The target was a TIGR03618 family F420-dependent PPOX class oxidoreductase from Actinomycetota. Its binding site combined strands, helices and loops, with a patch of hydrophobic side chains bordered by charged and polar ones.

Target sequence: MMADFESVRVMAGSETGLCVVATARPDGSVHSSVVNAGPMAHPVTGADVIALVARGAAQKVAHIRASGRASVTFRRGWQWAGIEGAAEIVTDDAGSGERGLRQLLRDVFTAAGGTHDDWDEYDRVMVEDGRVPIFITPDRILGVP

Starting 80-residue minibinder: GSADDADVRRFRELVDAGRFDEAAVHFVDAPERATPAGRRRLRDALREFIDSPLSARASAAERDTFDDLLYSILAKGGPR

Folding the sequences together gives this model.
Amino acid sequence: MMADFESVRVMAGSETGLCVVATARPDGSVHSSVVNAGPMAHPVTGADVIALVARGAAQKVAHIRASGRASVTFRRGWQWAGIEGAAEIVTDDAGSGERGLRQLLRDVFTAAGGTHDDWDEYDRVMVEDGRVPIFITPDRILGVP
Amino acid sequence: GSADDADVRRFRELVDAGRFDEAAVHFVDAPERATPAGRRRLRDALREFIDSPLSARASAAERDTFDDLLYSILAKGGPR
Repeated sequence: MMADFESVRVMAGSETGLCVVATARPDGSVHSSVVNAGPMAHPVTGADVIALVARGAAQKVAHIRASGRASVTFRRGWQWAGIEGAAEIVTDDAGSGERGLRQLLRDVFTAAGGTHDDWDEYDRVMVEDGRVPIFITPDRILGVP
Repeated sequence: GSADDADVRRFRELVDAGRFDEAAVHFVDAPERATPAGRRRLRDALREFIDSPLSARASAAERDTFDDLLYSILAKGGPR
């Protein structure tokens, strides 16, 4: 059975967005970490993407700025599904779509499995922490779902 | 509550001592058992550490881990 984006969506939901994100360092070695990520429609193009939020100063953001790529893998026991693809960091309204960056950061939180909380506080924390949304557009979808 | 107070104090003790890997491990489980107010206090303590000069003693990988944990704790929600 071949994995598809729906398989990734189902797997992401089953793990509440917990996944391994991998990025390449300048020397070609791999940086891996566990984050909350989830499927959503890209705010400008409407394409299926995996989205996450990271602090703008994070190593994974620097890696993505340099390489333009990332991978994300969701796993539950022996079942897994993930993507590899072009990675994009959004910092302005042009990349955020019609609803703007503030709403986009809320949308990514929800896509990543976040539950509803005090949205005014959430918005404030996003600005204070310098957090940015990251989108990964699949060019490969892999797994044994 | 008093359990929440202990968890916040333990986190601060670990980062003050430079025991960053143990502080991160502590932060995987503590929010799951905390009250909603306790989760906010844990989040605030972590953010205070991240924004402090002390965090410069952590490696870039450790700092990224703390940043991701800070975001993850928000997923549990705050007061409604």

Every structure and binding outcome here came from computation, and none from experiment.

At the start, binder helix 5 made most of the contacts. Its Y71 lay against target V53, F109, Y122, M126 and R131 and hydrogen-bonded to Y122, while its D67 and D68 formed salt bridges with target R55 and K60, respectively. Helix 3 added further salt bridges. Each round made substitutions in the binder and was judged against the current lead, initially this design.

Binding-wise, the Y71D+A75I variant of round 1 was predicted to be about unchanged. The binder shifted, and D71 traded the tyrosine's hydrophobic contacts for salt bridges with target K60 and R131 and a hydrogen bond to the R55 backbone. I75 lost the alanine's contact with target F109. The new charge pairs may have offset the lost packing, but the starting design remained the current lead.

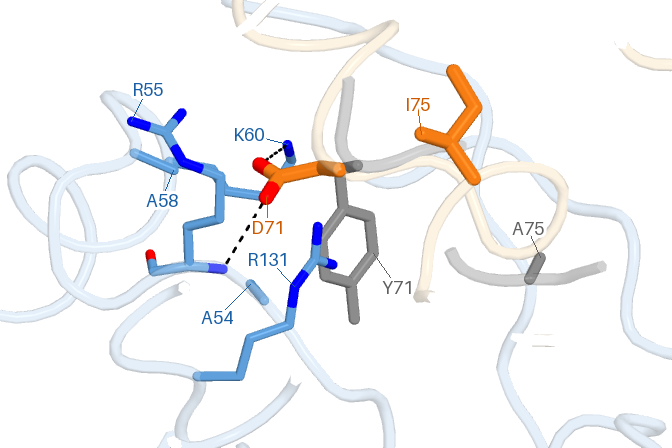
Y71D+A75I near target R55, K60 and R131, with the old binder laid onto the new pose, old side chains gray, new ones orange and target residues blue. In every panel, a dashed line is a polar contact in that particular model; a bond that most other predictions lack is treated as absent in the text.

In round 2, introducing Y71H+G78N was expected to lower binding. No reliable pose emerged, and the pair was dropped. Histidine is smaller and more polar than tyrosine and may have filled the hydrophobic patch poorly, although replacing the flexible G78, which had only grazed target D117, could also have mattered.

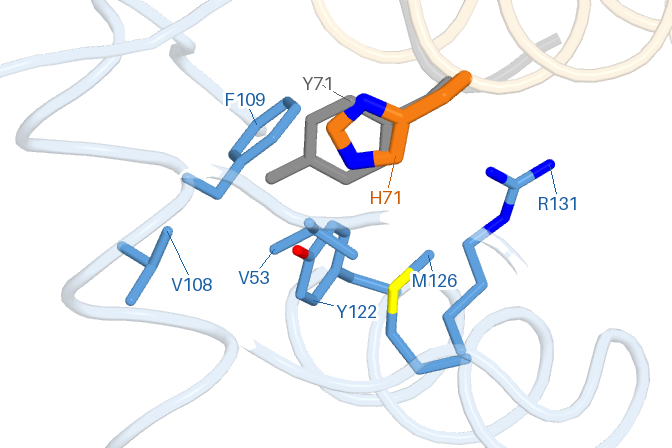
Y71H with target V53, F109, Y122, M126 and R131.

With R40F+A60S in round 3, the modelled complex seemed more loosely bound. Binder R40 had paired with target E121, which phenylalanine cannot do, and binder A60 had rested against target Q59. The variant's placement was too uncertain to tell which change mattered, and neither was kept.

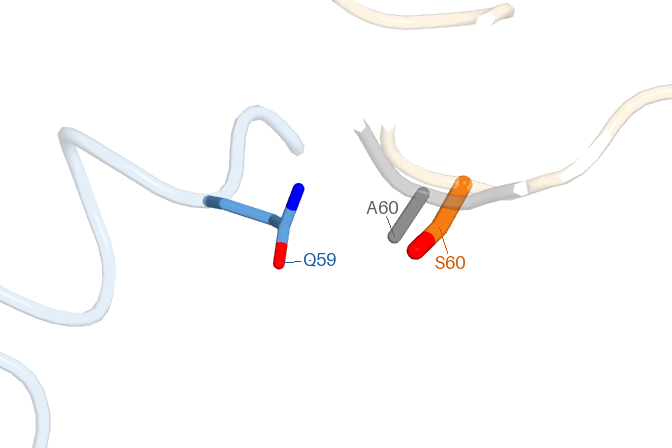
A60S beside target Q59.

Incorporating L74S+R80Y in round 4 was predicted to boost affinity. S74 gave up the leucine's packing on target F109 and only brushed H116. At the binder's tip, R80 had skimmed target T115, and Y80 found no stable partner. These contacts did not explain the gain, but the variant became the current lead.

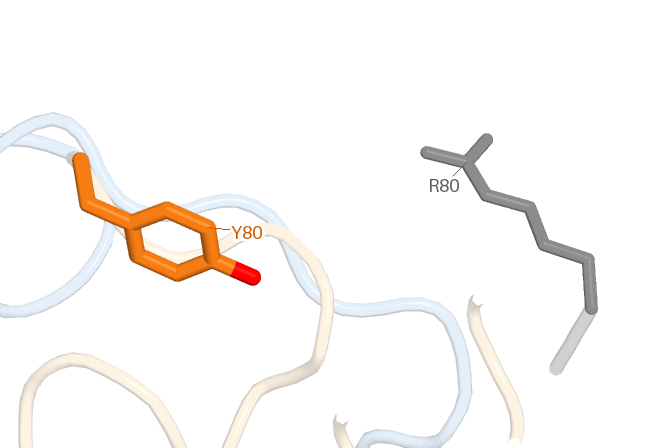
R80Y, with the old binder laid onto the new pose and no target residue close enough to draw.

In round 5, D67E+Y80R greatly weakened predicted binding. No trustworthy pose was found, and both were discarded. Binder D67 had formed a salt bridge with target R55 and, through its backbone, a hydrogen bond with R131. Glutamate keeps the charge but reaches one carbon farther, possibly too far, though the return of arginine at position 80 may have contributed.

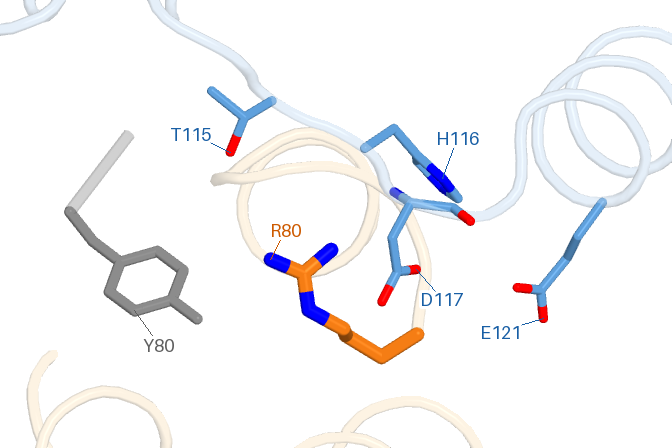
Y80R laid onto the earlier design's pose, near target T115, H116, D117 and E121.

Binding-wise, the G77V+Y80K variant of round 6 was computed to be impaired. G77 had lightly touched target T115, whereas neither new residue held a contact. Elsewhere, binder R47 lost its salt bridge with target E128, and binder D68 gained packing on target V35. Valine may have restricted the tail, or lysine may have suited it poorly. The current lead stood.

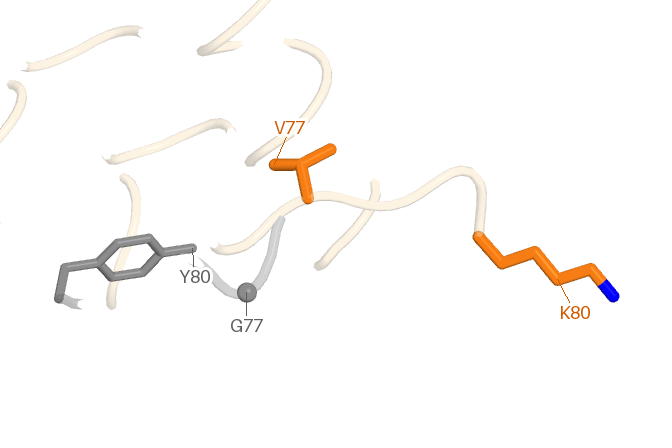
G77V+Y80K, with the old binder laid onto the new pose and no target residue close enough to draw.

Introducing R12L in round 7 was expected to lower binding sharply. The variant could not be placed reliably and was set aside. R12 sat in binder helix 1 with no lasting target contact, so the interface offered no explanation. One possibility is that the arginine supported the binder's own fold.

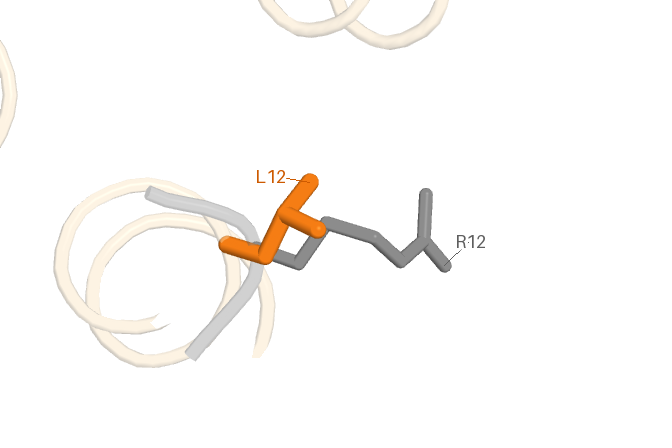
R12L, with no target residue close enough to draw.

With A60Q+A75M in round 8, the modelled complex seemed more tightly bound. Binder Q60 packed against target Q59, as the alanine had. A75 had by now only grazed target F109 and T115, but M75 settled against N36, F109 and G114. A long, flexible hydrophobic side chain plausibly filled space that alanine left open, although the two substitutions were not tested separately. Both entered the current lead.

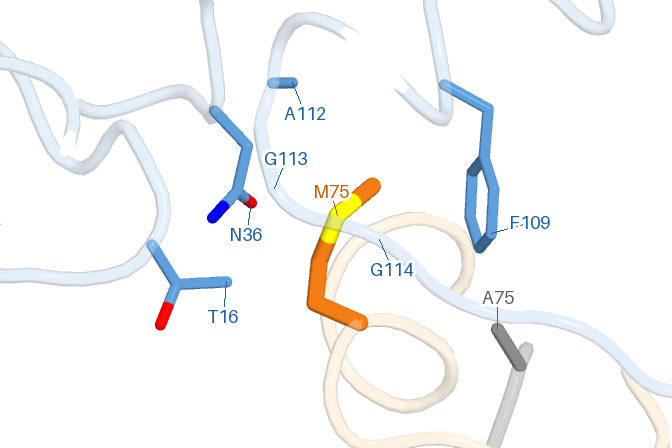
A75M among target N36, F109, A112 and G114, with the old binder laid onto the new pose.

In round 9, incorporating D68N+Y71N was predicted to reduce affinity severely. The pair removed both the charge facing target K60 and the ring lying across the hydrophobic patch. Small, neutral asparagines could probably replace neither, and unlike D71 in round 1, N71 offered no salt bridges in exchange. No dependable pose resulted, and the current lead was retained.

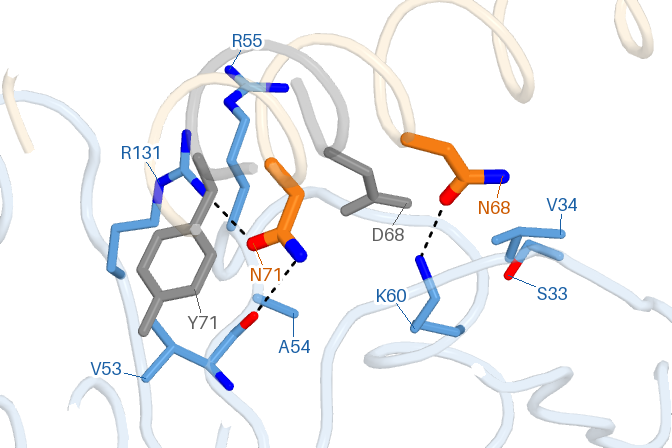
D68N+Y71N with target V34, V53, R55, K60 and R131.

D68N+M75I, in round 10, weakened computed binding by a large margin. N68 hydrogen-bonded to target K60 and the V34 backbone, but the salt bridge was gone. Binder D64 paired with K60 instead, losing its hold on target A58 and the Q59 backbone. I75 kept the methionine's packing partners and also touched target T16. With D68N common to two large setbacks, the lost charge was the likelier cause, though it was never tested alone. Neither change was kept.

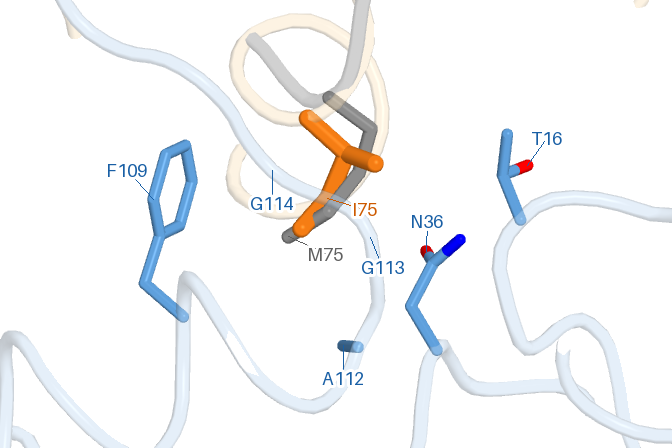
M75I among target T16, N36, F109 and G114.

Binding-wise, the A61E+Y80F variant of round 11 was predicted to be improved. A61, in binder helix 5, had scarcely reached target Q59, whereas the longer, polar E61 hydrogen-bonded to both target H31 and Q59. Y80, which in the current lead had come to lie on target H116, V125 and M126, gave way to a phenylalanine with no persistent contact. Binder R47 also moved close to the like-charged target R55. The new hydrogen bonds seemed the likeliest source of the gain, and this became the current lead.

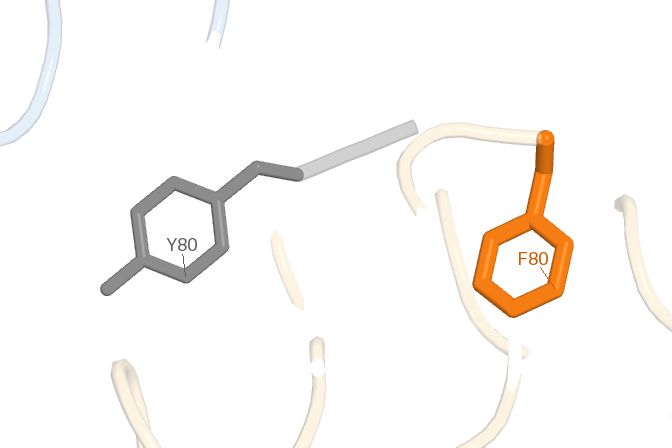
Y80F, with the old binder laid onto the new pose and no target residue close enough to draw.

Introducing L70M+F80Y in round 12 was expected to leave binding essentially intact. L70 had brushed target D129 and R131, and M70 brushed only R131. Neither ring at position 80 held a contact, and binder M75 lost one with target T16. Position 70 appeared peripheral, and the current lead stayed.

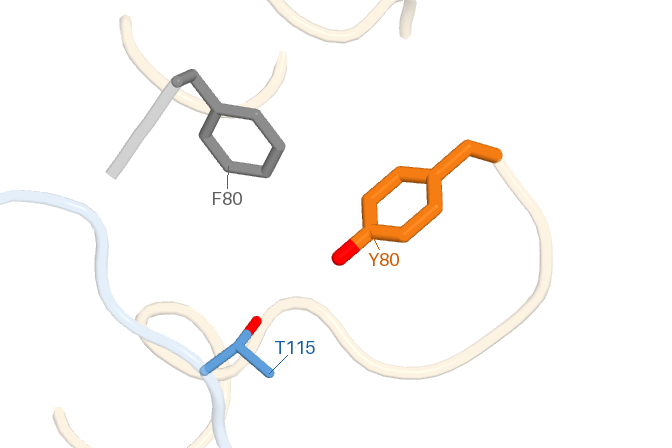
F80Y near target T115, with the old binder laid onto the new pose.

With A24Q+F80Y in round 13, the modelled complex seemed about as tightly bound. Position 24, in binder helix 2, had no steady target contact before or after. Y80 now packed on target Y122, and binder R47 left target R55 to pair with E128. These changes looked favorable but brought no clear gain, and neither substitution was adopted.

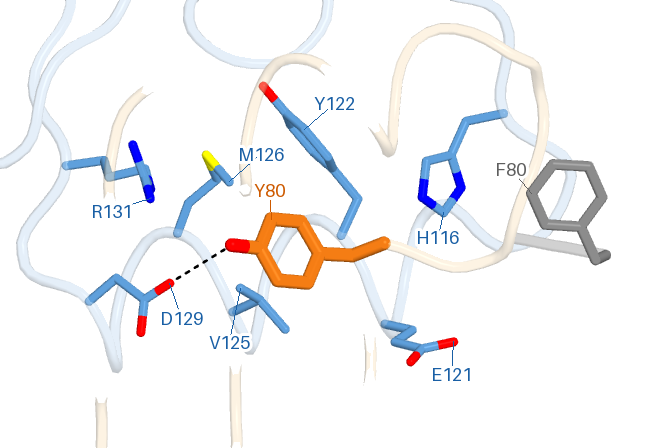
F80Y near target H116, Y122, V125 and M126, with the old binder laid onto the new pose.

Incorporating P31A+F80Y in round 14 was predicted to leave affinity much as it was. Neither binder position 31, in helix 2, nor position 80 engaged the target consistently in either design, so the current lead held. Three similar outcomes with F80Y suggested that the hydroxyl mattered little, which also pointed to A61E as the useful change in round 11.

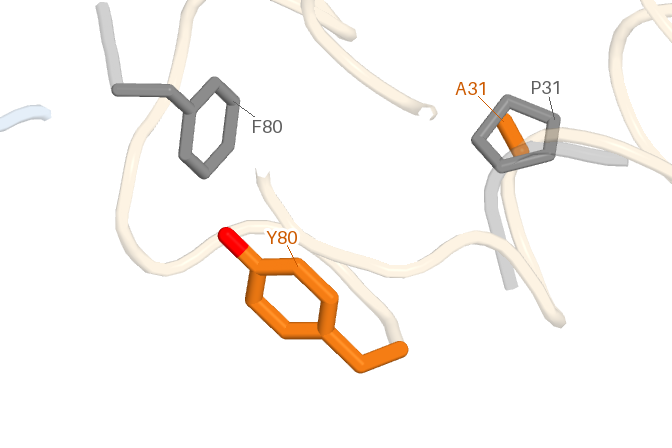
P31A+F80Y, with the old binder laid onto the new pose and no target residue close enough to draw.

In round 15, R43Q improved predicted binding. R43, in binder helix 3, had formed a salt bridge with target E121, while Q43 made no steady contact. Meanwhile binder F80 gained packing on target F109, and M75 lost its contact with target T16. Removing the arginine may have let the tail settle better, but the link was uncertain. That salt bridge was evidently dispensable, and R43Q joined the current lead.

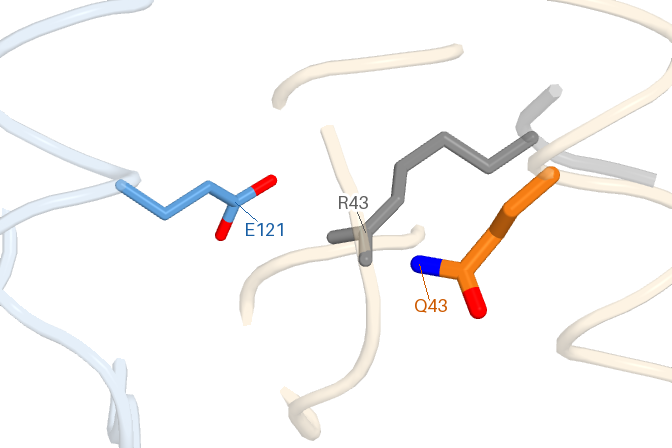
R43Q with target E121.

Binding-wise, the D64E+M75L variant of round 16 was computed to be roughly unchanged. E64 preserved the aspartate's hydrogen bonds to target Q59 and its packing on A58. L75 retained packing on target N36, F109 and G114 and a backbone hydrogen bond with T115, losing only A112. Both conservative replacements seemed tolerated, but neither was carried forward.

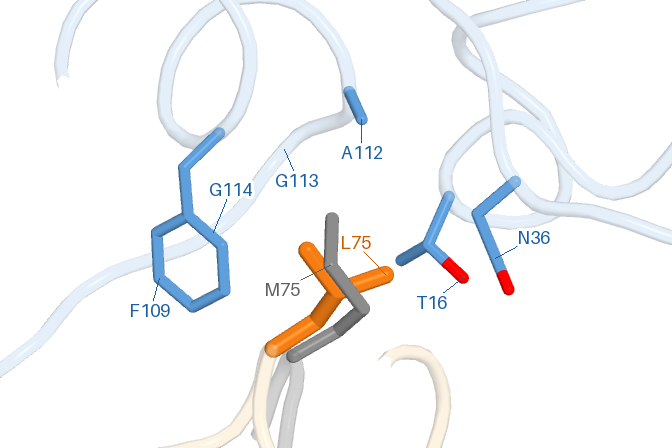
M75L among target N36, F109, A112 and G114.

The best design overall came from round 15 and differed from the start by R43Q+A60Q+A61E+L74S+A75M+R80F. Its interface was modelled with confidence, and its predicted binding was far better than the starting design's.

Final sequence: GSADDADVRRFRELVDAGRFDEAAVHFVDAPERATPAGRRRLQDALREFIDSPLSARASQEERDTFDDLLYSISMKGGPF

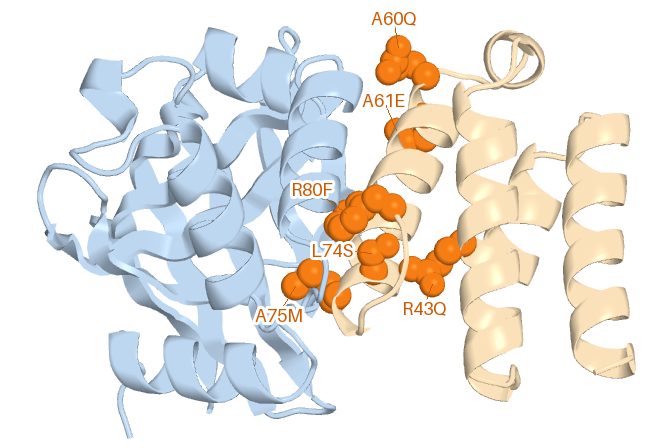
The whole final complex, with the target pale blue, the binder pale orange and side chains that differ from the start as orange spheres.

For this target, the predictions favored an interface carried by binder helix 5. Its polar stretch worked best with glutamate at 61 for target H31 and Q59, either acidic residue at 64 for target Q59, and aspartates at 67 and 68 for target R55 and K60. Farther along, the best design used Y71 on the patch around target V53, F109 and M126, and S72 to hydrogen-bond with target N36. Methionine or leucine suited position 75, beside target F109 and G114. Either phenylalanine or tyrosine suited position 80. In the final model, F80 lay on target F109, H116, Y122, V125 and M126, though the tail's contacts varied between models.

The predictions argued against neutralizing D68, lengthening D67, placing histidine or asparagine at 71, or ending on a positive side chain, although each was tried only alongside another change. Aspartate at 71 was tolerated in a shifted pose. The single substitutions favored glutamine over arginine at 43, despite the lost salt bridge, and warned against leucine at 12, even though R12 had no steady contact with the target.